A histidine at the end of a helix, flanked by a leucine and a phenylalanine, marks the site on the target, a CGCGG family rSAM-modified RiPP protein from Bacillales. The binder is an antibody Fv. All structures and binding outcomes here are predicted by computation, and none is measured.

Target sequence: MEKNWSVSLEEDNYINNIELLVNDALTAVSQTAKGFYVNIVTPAKLGNPDDYLTDVLQLHFGNKVDAQFIDQCGCGGYVLRVWKSK

Starting design: VH: QVQLQQSGPRLVRPSQTLSLTCAISGDSESIIVEVWSWIRQSPSRGLEWLGRTSSHLAEDNDYAVSVKSRITVNPDTSRNQFTLQLNSVTPEDTALYYCARMGFVFDPGTLRYKSYWGQGTLVTVSS VL: QSALTQPASVSGSPGQSITISCTGTSSDFGYYDYVNWYQQHPDKAPKVLLYENTKRASGVSSRFSGSKSGNTASLTISGLQAEDQADYHCSSYWDGVHLVFGGGTKLTVL

Co-folded model of the target and the binder:
Amino acid sequence: MEKNWSVSLEEDNYINNIELLVNDALTAVSQTAKGFYVNIVTPAKLGNPDDYLTDVLQLHFGNKVDAQFIDQCGCGGYVLRVWKSK
Amino acid sequence: QVQLQQSGPRLVRPSQTLSLTCAISGDSESIIVEVWSWIRQSPSRGLEWLGRTSSHLAEDNDYAVSVKSRITVNPDTSRNQFTLQLNSVTPEDTALYYCARMGFVFDPGTLRYKSYWGQGTLVTVSS
Amino acid sequence: QSALTQPASVSGSPGQSITISCTGTSSDFGYYDYVNWYQQHPDKAPKVLLYENTKRASGVSSRFSGSKSGNTASLTISGLQAEDQADYHCSSYWDGVHLVFGGGTKLTVL
């Protein structure tokens, strides 16, 4: 994706399958071009994504990404913005 | 229980290629997000991370700067194993080589770091 | 490539507490400033004790605790037991991907 974009990982299958959520989040970050970001919207029931996704992103991408919790969206989900900086 | 079984030669001559294989067996459901790594240990340099691969992402591997020009780590997910290839070895590459799975285990509401290591393979580089 | 500095050895008696330090520069400790600690018994692979400075890995006794202040991380072992005699290594992801280790500390339980 050579643009800033968003992916919603809020569907019921993610609440019951966190492995799928994490793998889809990693894929979205992998698909994001350098200099752009992806907003990852996660289910509120899983809590703040900064508490579980940020560590996973750092393991796989290191300093190539910079993750920041932005806000809870009007949809009720939590938004983690991930910059692909390298 | 998860086990990492290492295999490969224990003696390699200078200028040749060192090749090691790490096979993963046992219950692996507890680690769902991981990288597969090679680490070596010597008396003079202690523990030294060499590189890693991921079985899940179409990404380049990451390698330590000191060996980047000579190293390849290849996953083989169909056999649940991964390999180390280190080209053009010298006696300074003599070390105890470990493979490892490093990642996080998901438990509802929490995330815990977990690593599993092989038993080590002592590789001697000598004429 | 950069090595984190640890004391070569420390010792203590059963029941005592000891602390092992791990010192680097700010560039030695990646963007997130996290340190892991590993225990390694003779002829065994390392196993993780602590991660993210203070968090205990699965199954690790609460006798192991950690802290970090500035460029120095510390592992504290309370209530020393004979089986704690081992080598202890710190590590950091200095760029979030490239793992760097300290030189290791040999703990002797007298």

The prefixes H: and L: mark the binder's heavy and light chains, each numbered sequentially, and unprefixed residues belong to the target. At the start, H:Arg52 hydrogen-bonds to the backbone of Leu59 and His60, while H:Val35 and H:Phe104 pack against Leu59.

## Trial 1

H:Ser54→Val replaces a serine that grazes His60, and H:His56→Phe a histidine with no stable contact. The result is a large predicted gain, and this design becomes the running best. H:Val54 packs against His60, while H:Phe56 lies on Asn23 and Leu26 and hydrogen-bonds to His60 through its backbone. Better nonpolar coverage of these helices probably helps, though neither substitution is tested alone.

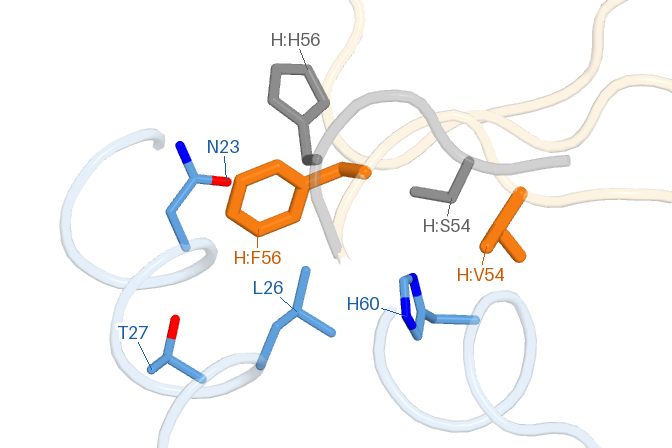
H:His56→Phe and H:Ser54→Val near Asn23, Leu26, Thr27 and His60, with old side chains gray, new ones orange and target residues blue. Dashes in these pictures mark polar contacts in a single prediction; the description keeps to bonds found in a majority of the models.

## Trial 2

H:Leu57→Lys is paired with L:Asp95→His. The leucine rests on Leu26 and Thr27 and its backbone bonds to His60, while the aspartate's backbone bonds to Asn63. The pair is predicted to weaken binding and is dropped. H:Lys57 touches Asn23 and Leu26 and hydrogen-bonds to Thr27, but L:His95 only brushes Asn63. The lost backbone bonds may outweigh the new one.

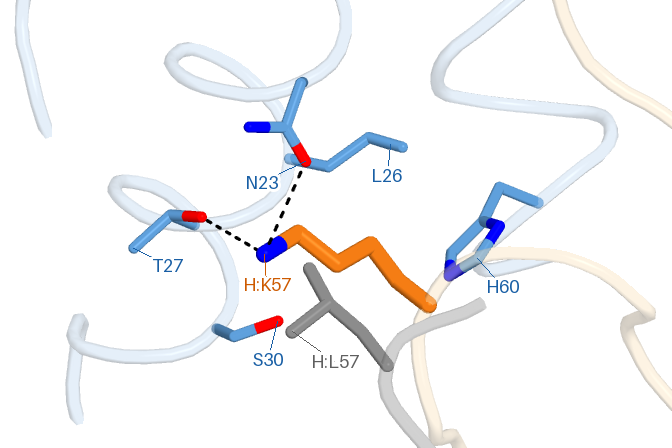
H:Leu57→Lys with Asn23, Leu26, Thr27 and His60.

## Trial 3

L:Tyr32→Asn removes a ring that skims Gln58, Gly62 and nearby residues, and L:Lys55→His replaces a lysine salt-bridged to Asp55. A predicted loss follows, leaving the running best unchanged. L:Asn32 grazes only Gln58, and L:His55 has no lasting contact. The missing salt bridge is a likely cause, since histidine is shorter than lysine and mostly uncharged.

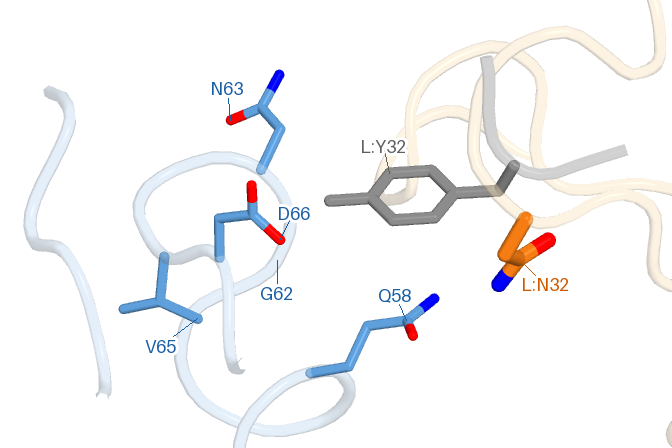
L:Tyr32→Asn with Gln58, Gly62, Asn63, Val65 and Asp66.

## Trial 4

H:Val35→Arg and H:Gly103→Val both lie by Leu59, which the original valine packs against and the glycine lightly touches. The predicted loss is large, and both are discarded. The complex has no reliable modelled arrangement, so new contacts are unknown. Added bulk or charge beside the nonpolar Leu59 is a plausible explanation.

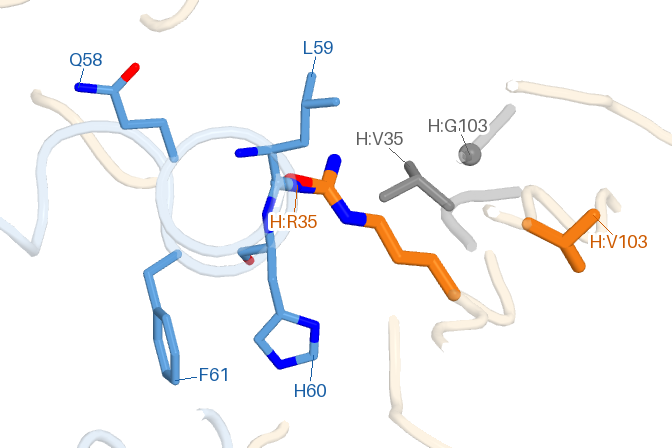
H:Val35→Arg and H:Gly103→Val with Gln58, Leu59, His60 and Phe61.

## Trial 5

H:Phe104→Ile changes a ring lying across Asp55, Val56 and Leu59, and L:Asp95→Asn changes the residue whose backbone bonds to Asn63. Together they are predicted to weaken binding greatly, and neither is kept. No dependable pose emerges. Isoleucine may cover the helix less well than a flat ring, but the aspartate's removal could also contribute.

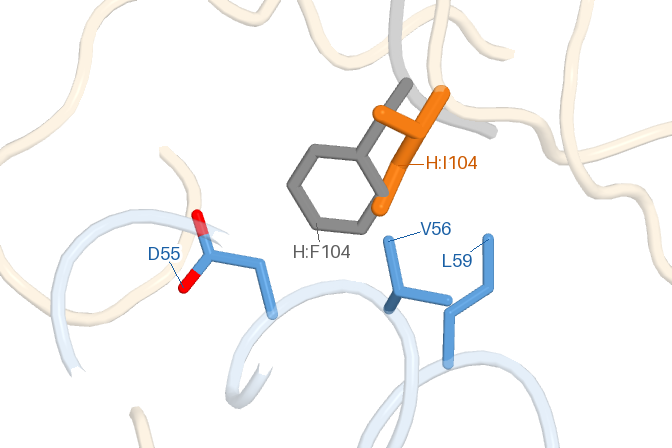
H:Phe104→Ile with Asp55, Val56 and Leu59.

## Trial 6

H:Leu57→His and L:Asp95→Thr revisit the leucine that contacts Leu26, Thr27 and His60 and the aspartate bonded to Asn63. They bring a large predicted loss and are set aside. H:His57 holds no steady contact, and L:Thr95 touches Asn63 without the hydrogen bond. The H:Glu59 salt bridge to Lys64 and the H:Phe56 bond to His60 also disappear, suggesting a wider loosening.

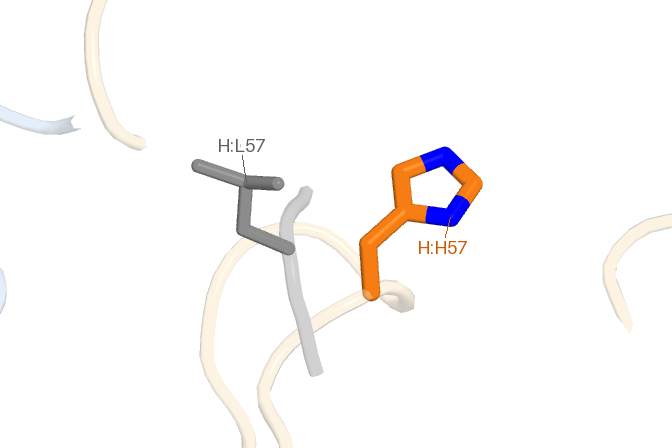
H:Leu57→His, with the old binder laid onto the new pose.

## Trial 7

H:Leu57→Ser shortens the same leucine, and H:Phe106→Leu replaces a ring resting on Ile18. Predicted binding is essentially unchanged, so the running best stands. H:Ser57 hydrogen-bonds to His60, H:Leu106 only grazes Ile18, and H:Phe56 leaves Asn23 and Leu26. The new bond may offset the lost packing. This tolerance hints that L:Asp95 has a part in the losses of trials 2 and 6.

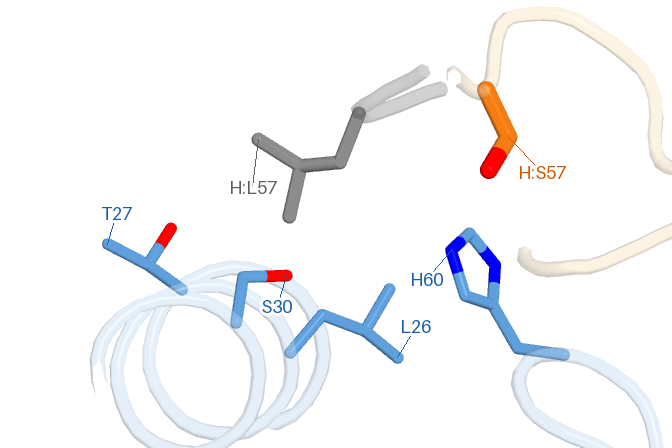
H:Leu57→Ser with Leu26, Thr27, Ser30 and His60.

## Trial 8

H:Asp60→Tyr enlarges a residue in slight contact with Lys64, while L:Val97→Ser replaces a valine set against Gly62 and Asn63. Binding is predicted to weaken sharply, and the pair is dropped. H:Tyr60 hydrogen-bonds to Lys84 and the Ser30 backbone and meets Phe61, but L:Ser97 merely brushes Lys64. H:Leu57 loses Thr27 and His60, and H:Glu59 loses Phe61, so the tyrosine may gain its contacts by displacing its neighbours.

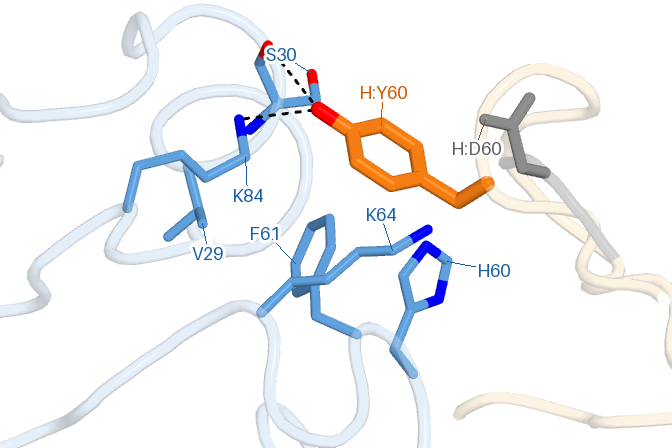
H:Asp60→Tyr with Ser30, Phe61, Lys64 and Lys84.

## Trial 9

H:Glu59→Val replaces a glutamate that touches Phe61 and pairs with Lys64, and H:Phe104→Lys replaces the ring over Asp55, Val56 and Leu59. The outcome is a large predicted loss, and neither is retained. The binder cannot be placed with confidence. Removing a salt bridge and putting a charge by Val56 and Leu59 could each be costly.

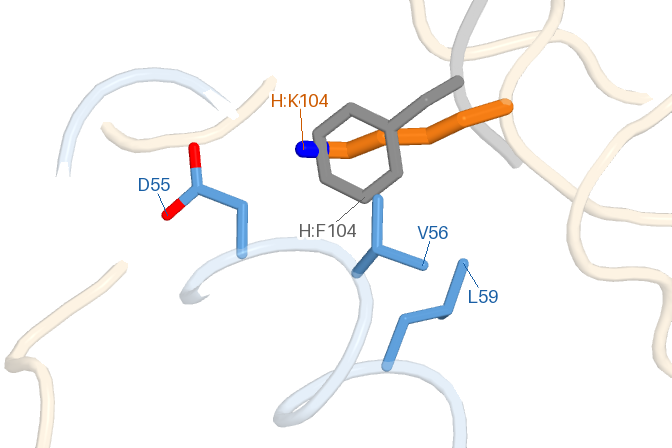
H:Phe104→Lys with Asp55, Val56 and Leu59.

## Trial 10

H:Phe106→Trp enlarges the ring on Ile18, and L:Val97→Asn puts an amide where valine meets Gly62 and Asn63. The pair is predicted to strengthen binding and joins the running best. H:Trp106 spans Ile18 and Tyr52, while L:Asn97 hydrogen-bonds to both the backbone and side chain of Asn63. The broader ring, the polar match to the loop, or both may account for the gain.

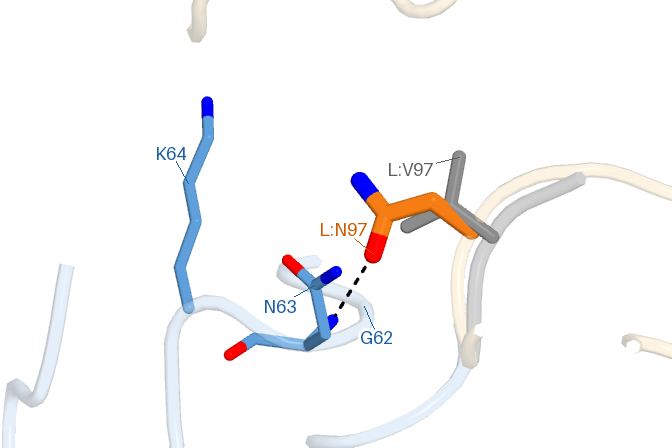
L:Val97→Asn with Gly62, Asn63 and Lys64.

## Trial 11

H:Val54→Ala trims the valine on His60, and H:Phe56→Tyr adds a hydroxyl to the ring on Asn23 and Leu26. Predicted binding stays about level, and neither is carried forward. H:Ala54 barely reaches His60, while H:Tyr56 keeps the ring's packing and bonds to Thr27 and the Asn23 backbone. The pose shifts, and these bonds may simply balance those lost by H:Arg52 and H:Leu57.

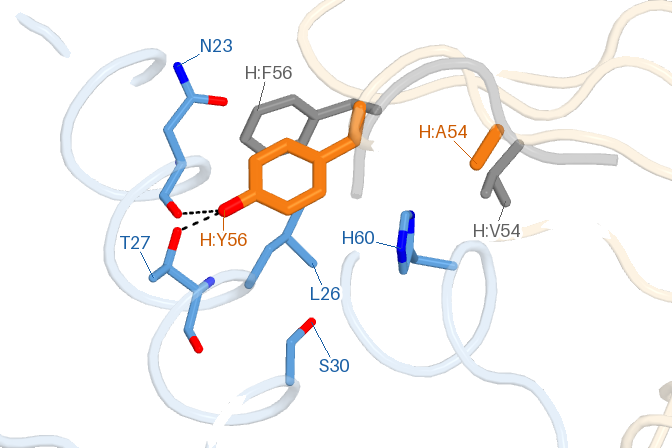
H:Phe56→Tyr and H:Val54→Ala with Asn23, Leu26, Thr27 and His60.

## Trial 12

H:Leu111→Lys replaces a leucine on Tyr52 and Val56, and L:Glu52→Asp shortens an acid near the like-charged Asp55. A large predicted loss rules the pair out. H:Lys111 forms a salt bridge with Asp55 and bonds to the Asp51 backbone, while L:Asp52 remains close to Asp55. The new polar contacts probably fail to repay the nonpolar packing lost here and at H:Val33 and H:Phe56.

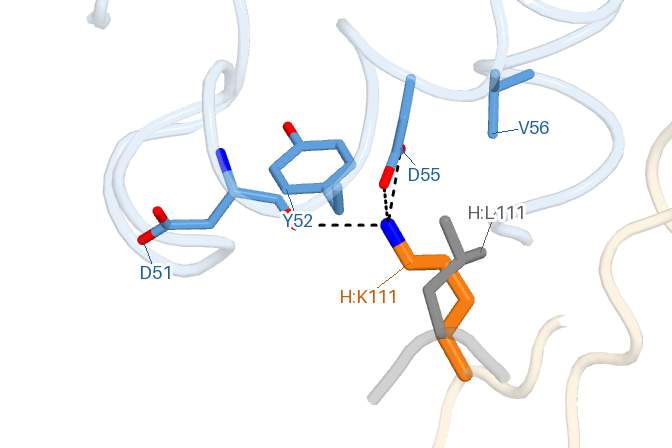
H:Leu111→Lys with Asp51, Tyr52, Asp55 and Val56.

## Trial 13

H:Gly103→Ala adds a methyl where glycine grazes Leu59, and L:Tyr32→Leu replaces a tyrosine that now lies on Gln58 and bonds to the Gly62 backbone. This gives a predicted gain and a new running best. H:Ala103 still only grazes Leu59, and L:Leu32 has no stable contact. Elsewhere, L:Tyr34 meets Gln58 and H:Asp62 takes over the Lys64 salt bridge from H:Glu59. The contacts do not clearly explain the gain.

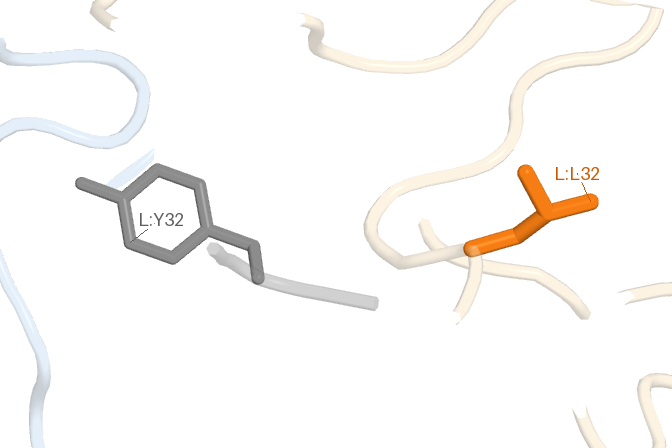
L:Tyr32→Leu, with the old binder superimposed on the new pose.

## Trial 14

H:Leu57→Val shortens the leucine on Leu26 and Thr27, and H:Phe104→Arg replaces the ring on Asp55 and Leu59. The two are predicted to weaken binding greatly and are discarded. H:Val57 keeps only Leu26, while H:Arg104 lies along Asp55, Val56 and Leu59 and pairs with Asp55. L:Asn97 loses its bonds to the Phe61 and Asn63 backbone. A salt bridge seems a poor substitute for the aromatic ring.

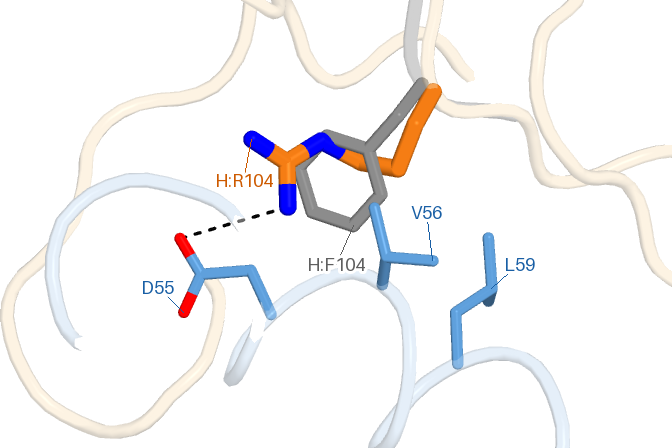
H:Phe104→Arg with Asp55, Val56 and Leu59.

## Trial 15

L:Tyr34→Leu removes a ring from Gln58, and L:Tyr93→Glu removes another from Gly62 and Asn63. There is little predicted change, and the running best is retained. Neither new residue holds a contact with the target, which suggests that these tyrosines contribute little.

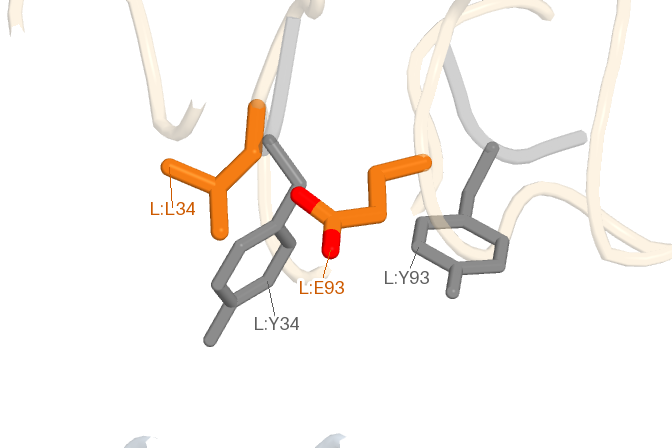
L:Tyr93→Glu and L:Tyr34→Leu, with the old binder overlaid on the new pose.

## What the predictions favor

The best design overall comes from trial 13 and shows a large predicted gain over the start, with a confidently modelled interface. It carries H:Ser54→Val, H:His56→Phe, H:Gly103→Ala, H:Phe106→Trp, L:Tyr32→Leu and L:Val97→Asn.

Final design: VH: QVQLQQSGPRLVRPSQTLSLTCAISGDSESIIVEVWSWIRQSPSRGLEWLGRTVSFLAEDNDYAVSVKSRITVNPDTSRNQFTLQLNSVTPEDTALYYCARMAFVWDPGTLRYKSYWGQGTLVTVSS VL: QSALTQPASVSGSPGQSITISCTGTSSDFGYLDYVNWYQQHPDKAPKVLLYENTKRASGVSSRFSGSKSGNTASLTISGLQAEDQADYHCSSYWDGNHLVFGGGTKLTVL

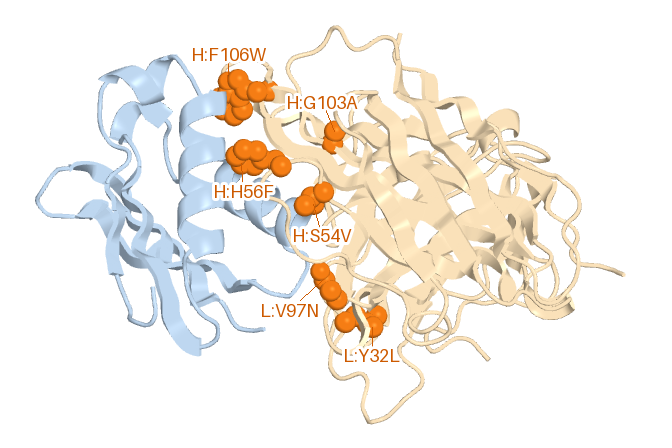
The final complex, with the target pale blue, the binder pale orange and side chains that differ from the start as orange spheres.

Because every trial pairs substitutions, preferences at single positions are inferences. The predictions favor nonpolar heavy-chain side chains over the target's helices: H:Val35 and aromatic H:Phe104 on Leu59, H:Val54 on His60, an aromatic ring such as H:Phe56 on Asn23 and Leu26, H:Trp106 across Ile18 and Tyr52, and H:Leu111 on Tyr52 and Val56.

Around this patch they favor polar partners: H:Arg52 for the Leu59 and His60 backbone, L:Asn97 for the Asn63 loop, an acid for Lys64 and L:Lys55 for Asp55. They disfavor positive charges in place of H:Val35, H:Phe104 or H:Leu111, even where a salt bridge forms, and a bulky ring in place of H:Asp60. L:Asp95 is best left alone, since every replacement tried accompanies a predicted loss.